An arginine, followed by a glycine and a run of three tyrosines, marked the binding site on the target, a lytic transglycosylase domain-containing protein from Pararhodobacter zhoushanensis. All structures and outcomes described here were computed, and none was tested by experiment.

Target sequence: MKTTLALLVVLALAACGGGRPDDIDVPSRLFPGETPQMRVLIVRASRDLEIPEALLHRVIQRESDYRADARNGPYYGLMQILPQTARTMGFRGEPRELLDPEVNLRYAGRYLRGAWLVSDGDMDEAVMHYARGYYYDARDRCLLVETGLATRETNRRCR

Starting binder sequence: QDEEEDKLAEAFDKLELDPDDPDAQKFLQELQYARYLRWLANDKGGGKRERRRVLRQAAALAKAFRRRRRRKRRR

Predicted structure:
Amino acid sequence: MKTTLALLVVLALAACGGGRPDDIDVPSRLFPGETPQMRVLIVRASRDLEIPEALLHRVIQRESDYRADARNGPYYGLMQILPQTARTMGFRGEPRELLDPEVNLRYAGRYLRGAWLVSDGDMDEAVMHYARGYYYDARDRCLLVETGLATRETNRRCR
Amino acid sequence: QDEEEDKLAEAFDKLELDPDDPDAQKFLQELQYARYLRWLANDKGGGKRERRRVLRQAAALAKAFRRRRRRKRRR
């Protein structure tokens, strides 16, 4: 009995030993305009930010179609972030550094995580909040500190 | 025309905003929402006219923001 239980535990661990992430909602093939190196960065950003990989793909496709060098008015790079918004997320470099996809994913990705948090797990809402801005939504939900939009909550109900 | 847009973008990039200043966050929210509404209306990610409108709005708000900072310093 004890040896049988140990074998079942070993087999269960062996079955999961592949260590493969559960990304069933994102195809392994690349999207048009995506490179293998870009996919690696996006997967890493999804893990570091604790947001769905599919969410990153949706935003990137709407904002730049995977063009890391995209510029549109005051907006920069892969996720089309304002330098001032990136600074709110902790960025301290020159705006042109936001054309580096790894830098853009780090700081625009933090902003997207905030959109995710105010959206309660709804991906369509998260894409909308990223595109629209969510300062008042975060304030009303007591999430200004957690999203990085302030160092303290300003809504009286949150204190 | 394109040179004017580049000048406005450079001026905006140099704008120093305190992330903890509620006026700075309200300014960024207004800019982002205006872009979003244009995106809904056009569905093409904005043309040259829309980019210029965003930049002019940002420049006007940045000018007002700098005047507010000067008044604070004098007090």
């Amino acid at each position: 009995m004890k040896t049988t239980l140990a074998l079942l535990v070993v087999l269960a661990l062996a079955a999961c030993g592949g260590g493969r992430p559960d990304d069933i909602d994102v195809p392994s093939r690349l999207f048009p305009g995506e490179t293998p190196q870009m996919r690696v960065l996006i997967v890493r950003a999804s893990r570091d930010l604790e947001i769905p990989e599919a969410l990153l793909h949706r935003v990137i496709q709407r904002e730049s179609d995977y063009r890391a060098d995209a510029r549109n008015g005051p907006y920069y790079g892969l996720m089309q972030i304002l330098p001032q918004t990136a600074r709110t997320m902790g960025f301290r470099g020159e705006p042109r550094e936001l054309l580096d996809p790894e830098v853009n994913l780090r700081y625009a990705g933090r902003y997207l995580r905030g959109a995710w948090l105010v959206s309660d797990g709804d991906m369509d809402e998260a894409v909308m909040h990223y595109a629209r801005g969510y300062y008042y939504d975060a304030r009303d939900r007591c999430l200004l500190v957690e999203t990085g939009l302030a160092t303290r909550e300003t809504n009286r109900r949150c204190r | 025309q394109d040179e004017e847009e580049d000048k406005l973008a450079e001026a905006f990039d140099k704008l120093e905003l305190d992330p903890d200043d509620p006026d700075a966050q309200k300014f960024l929210q207004e800019l982002q929402y205006a872009r979003y509404l244009r995106w809904l209306a056009n569905d093409k990610g904005g043309g040259k006219r829309e980019r210029r409108r965003v930049l002019r709005q940002a420049a006007a708000l940045a000018k007002a923001f700098r005047r507010r900072r000067r008044r604070k310093r004098r007090r």

The 75-residue minibinder laid its second helix along that stretch, the target's Arg132 to Tyr136, while its first helix met the target near Gln84. Each variant was compared with the incumbent, the best design up to that point.

## Variant 1: Q32N

Q32N was predicted to be unfavorable for binding. In the binder's second helix, Gln32 had hydrogen-bonded to the target's Tyr75 and Ala131 backbone while resting against Arg132 and Gly133. Asparagine kept only the bond to Tyr75, probably because it was one methylene too short to span the site. Glutamine stayed.

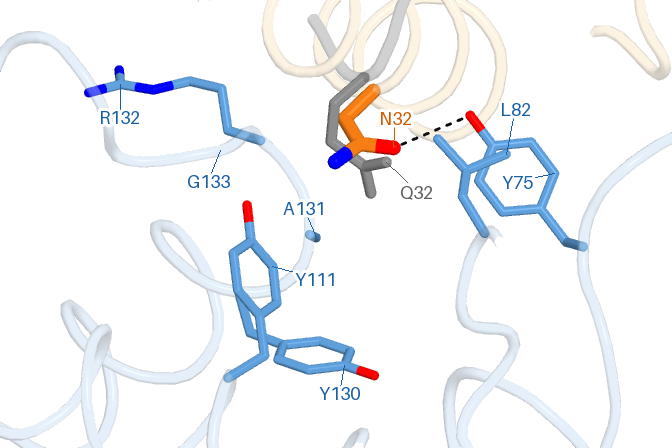
The Q32N swap near the target's Tyr75, Ala131, Arg132 and Gly133, with the old side chain gray, the new one orange and target residues blue. The close-ups each come from a single predicted structure, whose polar contacts are dashed; the text counts only contacts that most of the models share.

## Variant 2: K26D

Under the K26D variant, the modelled interaction was essentially unaffected. Lys26, in the second helix, had leaned on the target's Tyr136, and aspartate hydrogen-bonded to it instead. The binder's Gln25 meanwhile lost its bond to the target's Thr88, among other losses that may have offset the gain. The swap was not kept.

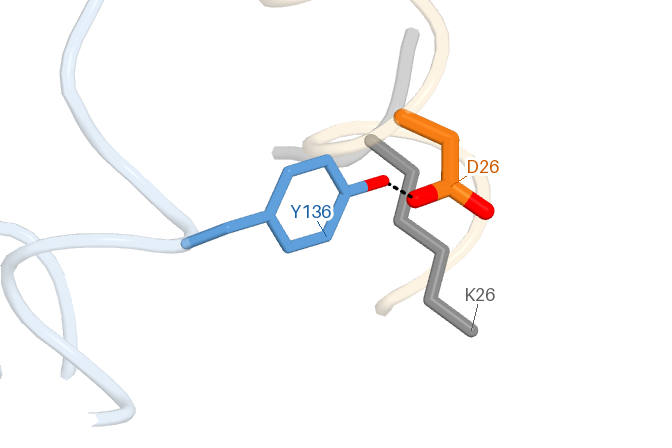
The K26D swap beside the target's Tyr136.

## Variant 3: D20K and P22E

Given D20K and P22E together, the model expected improved binding. The binder's loop residue Asp20 had touched only the target's Thr151, bonding to its backbone. Lysine bonded to the Gly148 backbone and lay along the target's loop from Gly148 to Thr151. At the start of the binder's second helix, Pro22 had grazed the target's Tyr135, and glutamate grazed both Tyr135 and Thr154. The longer reach of lysine may have helped, but neither swap was tested alone. Both entered the incumbent.

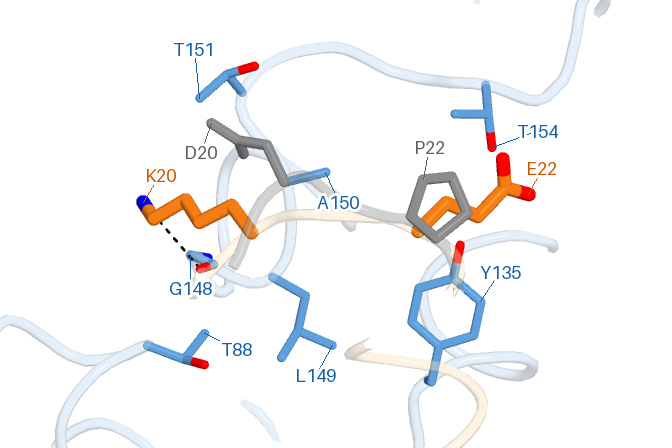
The D20K and P22E swaps with the target's Tyr135, Gly148 to Thr151, and Thr154.

## Variant 4: Q25H

The prediction for Q25H was unfavorable. Gln25, in the second helix, had hydrogen-bonded to the target's Thr88 and rested on Tyr135. Histidine touched both but bonded to the Leu149 backbone instead. The binder's Pro19 and Lys20 also lost their bonds to the target's Thr88 and Gly148, suggesting that the ring crowded the neighboring loop. The incumbent stood.

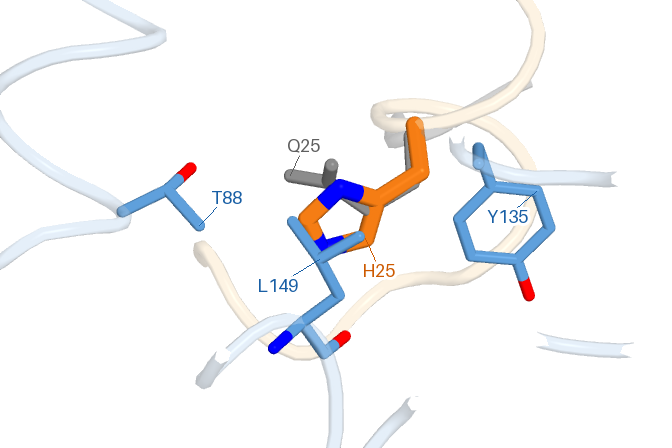
The Q25H swap among the target's Thr88, Tyr135 and Leu149.

## Variant 5: L40F

Under L40F, predicted binding hardly changed. Neither leucine nor phenylalanine at this second-helix position made lasting contact with the target, and leucine was retained.

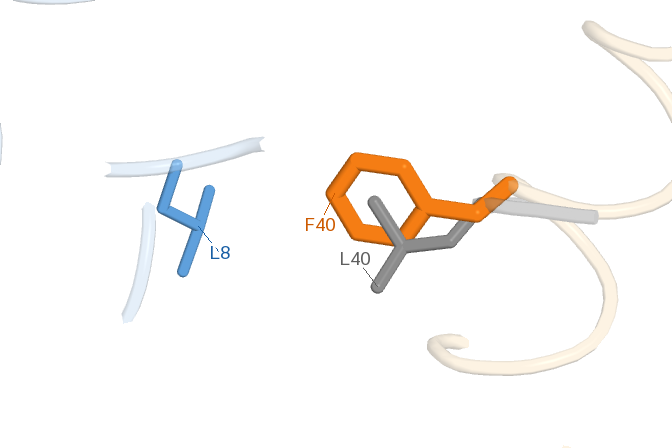
The L40F swap, drawn with the target's Leu8.

## Variant 6: A9Y

Given A9Y, the model expected stronger binding. Ala9, in the first helix, had only brushed the target's Arg71, Gly73 and Pro74. Tyrosine settled against Pro74, Leu82, Pro83 and Gln84 and hydrogen-bonded to the Gln84 backbone, taking over much of the role of the binder's Phe12. A ring with a polar tip plausibly suited this nonpolar patch edged by exposed backbone. The swap was carried forward.

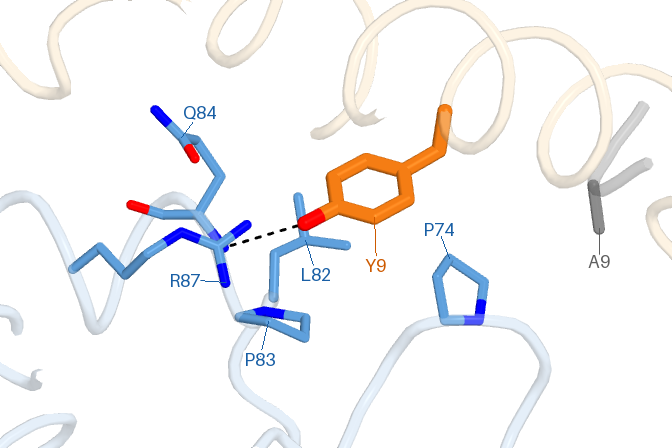
The A9Y swap by the target's Pro74, Leu82, Pro83, Gln84 and Arg87, with the old binder laid onto the new pose.

## Variant 7: Y36L

Y36L had no appreciable effect on predicted binding. Tyr36, in the second helix, had covered the target's Ala131 and Arg132, whereas leucine reached only Arg132. The aromatic ring appeared dispensable, but the swap offered no advantage and was dropped.

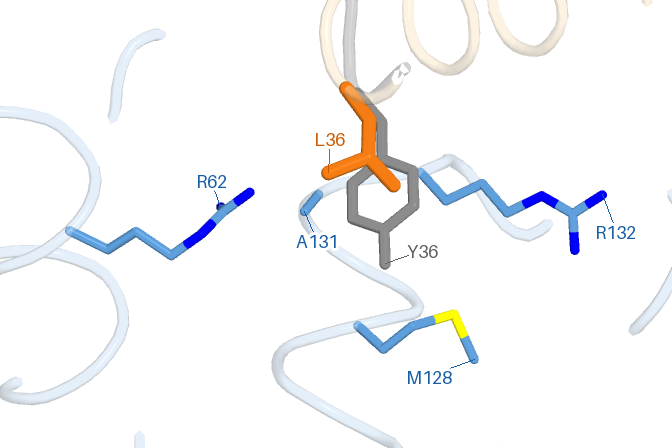
The Y36L swap near the target's Arg62, Met128, Ala131 and Arg132.

## Variant 8: P19I and K20N

With P19I and K20N, the computed interaction was about the same. In the binder's loop, Pro19 had contacted the target's Arg87 and Thr88, bonding to the latter through its backbone. Isoleucine lost that bond but touched Thr88, Leu149 and Ala150. Asparagine gave up lysine's hold on the target's Gly148 to Ala150 and hydrogen-bonded to Thr151. The pair seemed to grip the same loop in a different way, and neither swap was adopted.

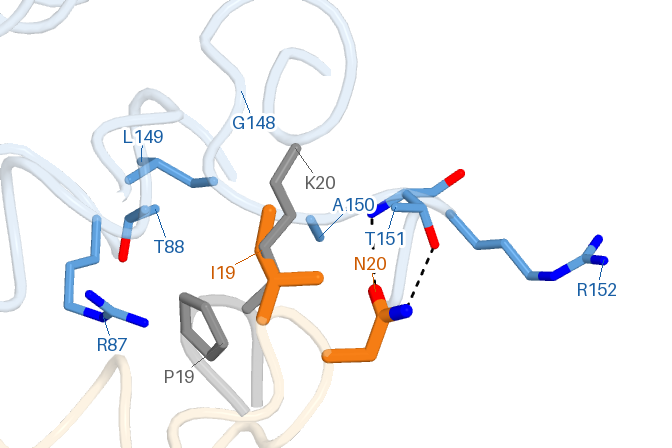
The P19I and K20N swaps with the target's Arg87, Thr88 and Gly148 to Arg152.

## Variant 9: Q25H

Given Q25H on the incumbent that now carried Tyr9, the model expected greatly diminished binding. Histidine again exchanged the hydrogen bond to the target's Thr88 for one to the Leu149 backbone. This time the binder's Tyr9 lost contact with the target's Leu82 and Pro83, along with its bond to Gln84. The ring thus appeared to disturb the fit beyond its own position in both backgrounds, and glutamine remained.

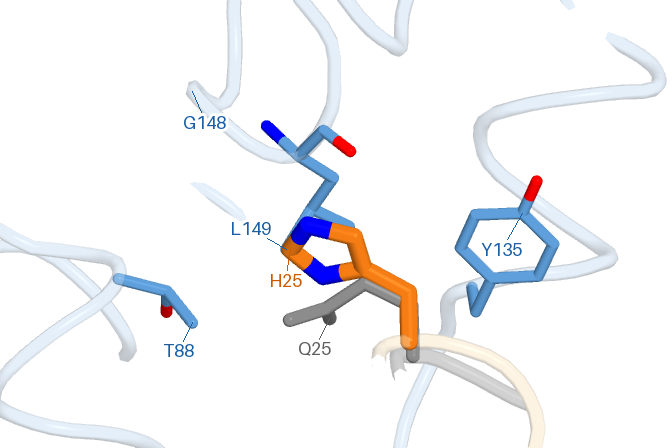
The Q25H swap beside the target's Thr88, Tyr135, Gly148 and Leu149.

## Variant 10: Y36E

Y36E was computed to be roughly neutral. Glutamate lost tyrosine's contact with the target's Ala131, stayed against Arg132 and formed a salt bridge with Arg62. That pairing may only have repaid the cost of lost packing and of desolvating a charge. Tyrosine was kept.

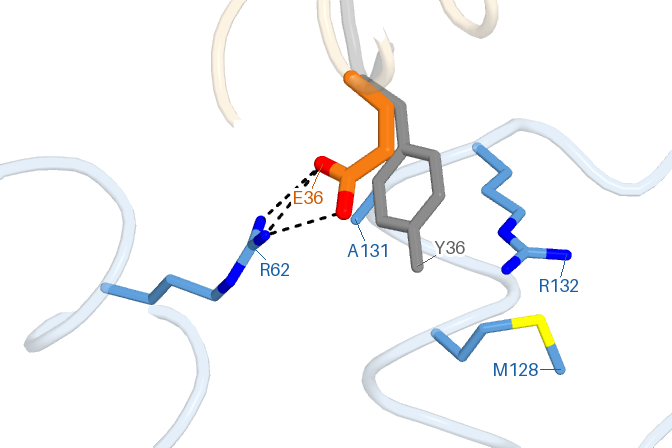
The Y36E swap with the target's Arg62, Met128, Ala131 and Arg132.

## Variant 11: L40F

Under L40F, applied to the newer incumbent, the predicted interaction was little affected. Phenylalanine now reached the target's Arg62, where leucine had made no stable contact. This touch was presumably too peripheral to matter, and the swap was set aside.

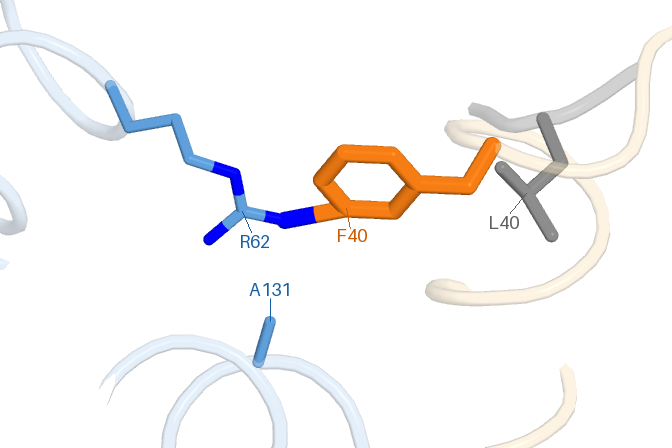
The L40F swap near the target's Arg62 and Ala131.

## Variant 12: Q29Y

Given Q29Y, the model expected nearly unaltered binding. Gln29, in the second helix, had hydrogen-bonded to the target's backbone at Arg132, Tyr134 and Tyr135. Tyrosine lost those bonds but preserved contact with Gly133, Tyr135 and Tyr136. Its broad ring may have compensated against these aromatic neighbors. The incumbent was unchanged.

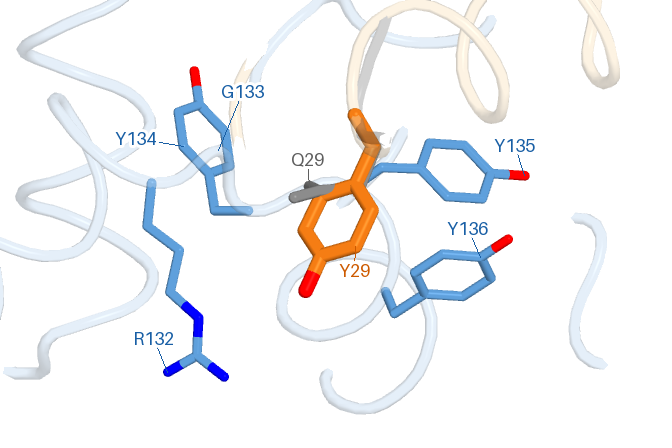
The Q29Y swap along the target's Arg132 to Tyr136.

## Variant 13: D13S

D13S made little difference to predicted binding. Asp13, in the first helix, had formed a salt bridge with the target's Arg87, while serine held no persistent contact. The bridge apparently contributed little, as is common for ion pairs near solvent. Aspartate stayed.

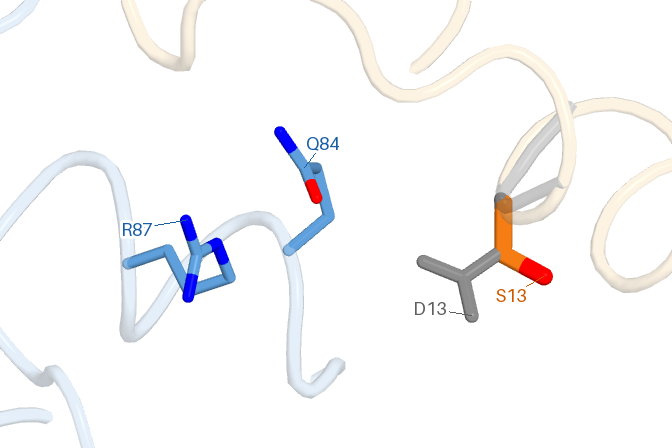
The D13S swap near the target's Gln84 and Arg87.

## Variant 14: F65L

Under F65L, interaction with the target was predicted to be favored. Neither residue at this third-helix position had a regular target partner, and the only other change was slightly less contact between the binder's Pro19 and the target's Thr88. The contacts did not explain the gain, which might have arisen within the binder's own fold. This variant became the incumbent.

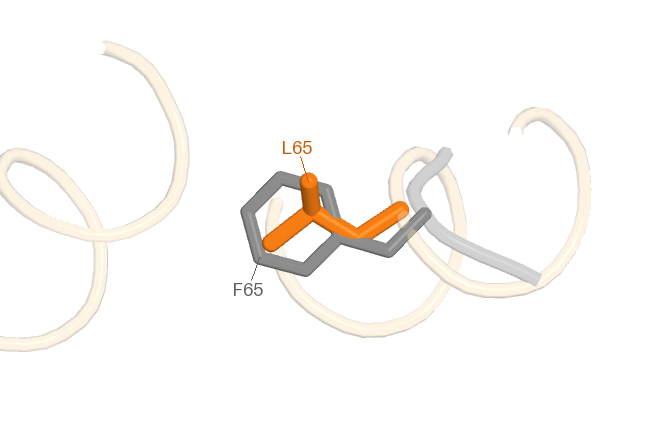
The F65L swap, with no target residue close enough to be drawn.

## Variant 15: Y33D

Given Y33D, the model expected much weaker binding. Tyr33, in the second helix, had lain against the target's Arg132, and their backbones had shared a hydrogen bond. Aspartate kept that bond and replaced the packing with a salt bridge. The binder's Gln32 also lost its bond to the target's Ala131, and contacts from the first helix fell away. The arginine seemed better served here by a broad surface than by an opposite charge, and the swap was discarded.

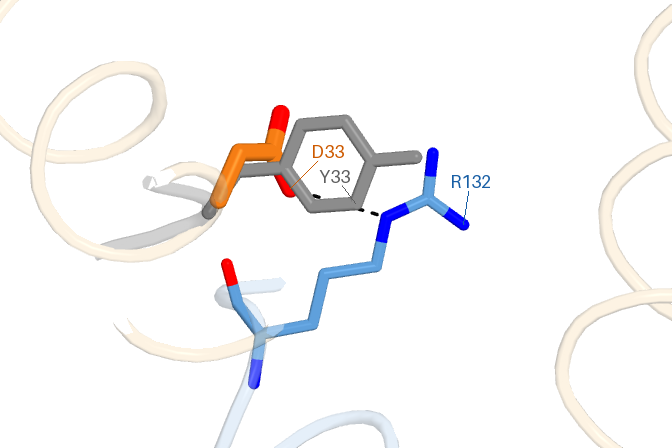
The Y33D swap beside the target's Arg132.

## Variant 16: Q29L

Q29L was predicted to be strongly unfavorable. Leucine still touched the target's Gly133, Tyr135 and Tyr136 but lost glutamine's bonds to the target backbone. Tyrosine had lost the same bonds without penalty, so their absence was not a sufficient explanation. Possibly leucine, neither polar nor aromatic, offered nothing in exchange. It was not retained.

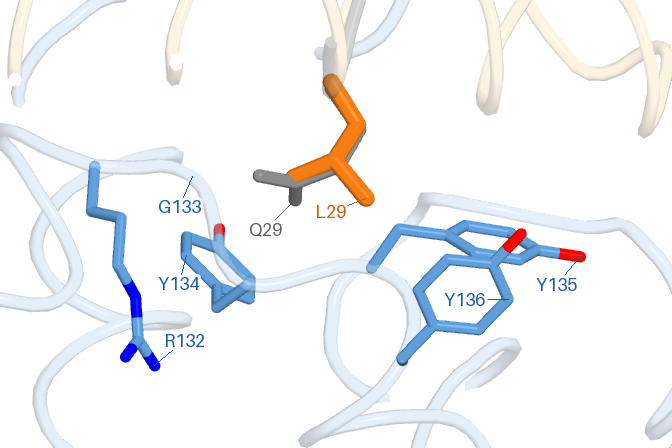
The Q29L swap along the target's Arg132 to Tyr136.

## The final design

The best design overall came from variant 14 and combined A9Y, D20K, P22E and F65L. Its predicted binding was far better than that of the starting design, and its interface was modelled with confidence.

Final binder sequence: QDEEEDKLYEAFDKLELDPKDEDAQKFLQELQYARYLRWLANDKGGGKRERRRVLRQAAALAKALRRRRRRKRRR

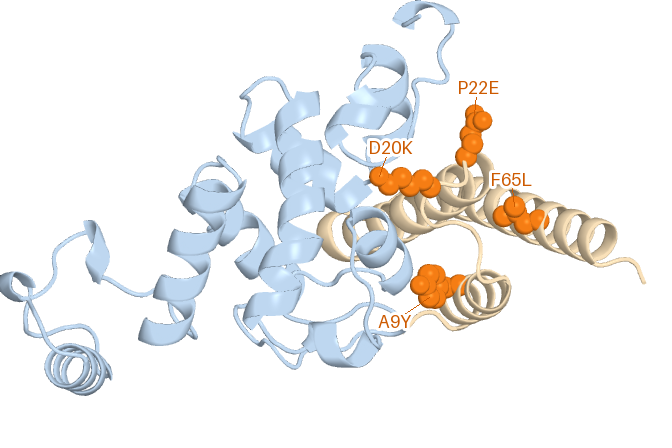
The whole final complex, with the target pale blue, the binder pale orange and the side chains that differ from the start as orange spheres.

## What the target asked of a binder

The predictions favored an interface carried by the binder's second helix, with glutamine at position 25 for the target's Thr88, glutamine or tyrosine at 29 for the tyrosine run, glutamine at 32 to reach the Ala131 backbone, and tyrosine at 33 against Arg132. They also favored the binder's Tyr9 on the target's patch from Pro74 to Gln84, Lys20 and Glu22 as a pair near the target's Gly148 to Thr154, and Leu65 away from the interface.

Binder positions 13, 26, 36 and 40 tolerated the swaps tried, and new salt bridges brought no predicted gain. The choices to avoid, according to the models, were histidine at 25, leucine at 29, asparagine at 32 and aspartate at 33.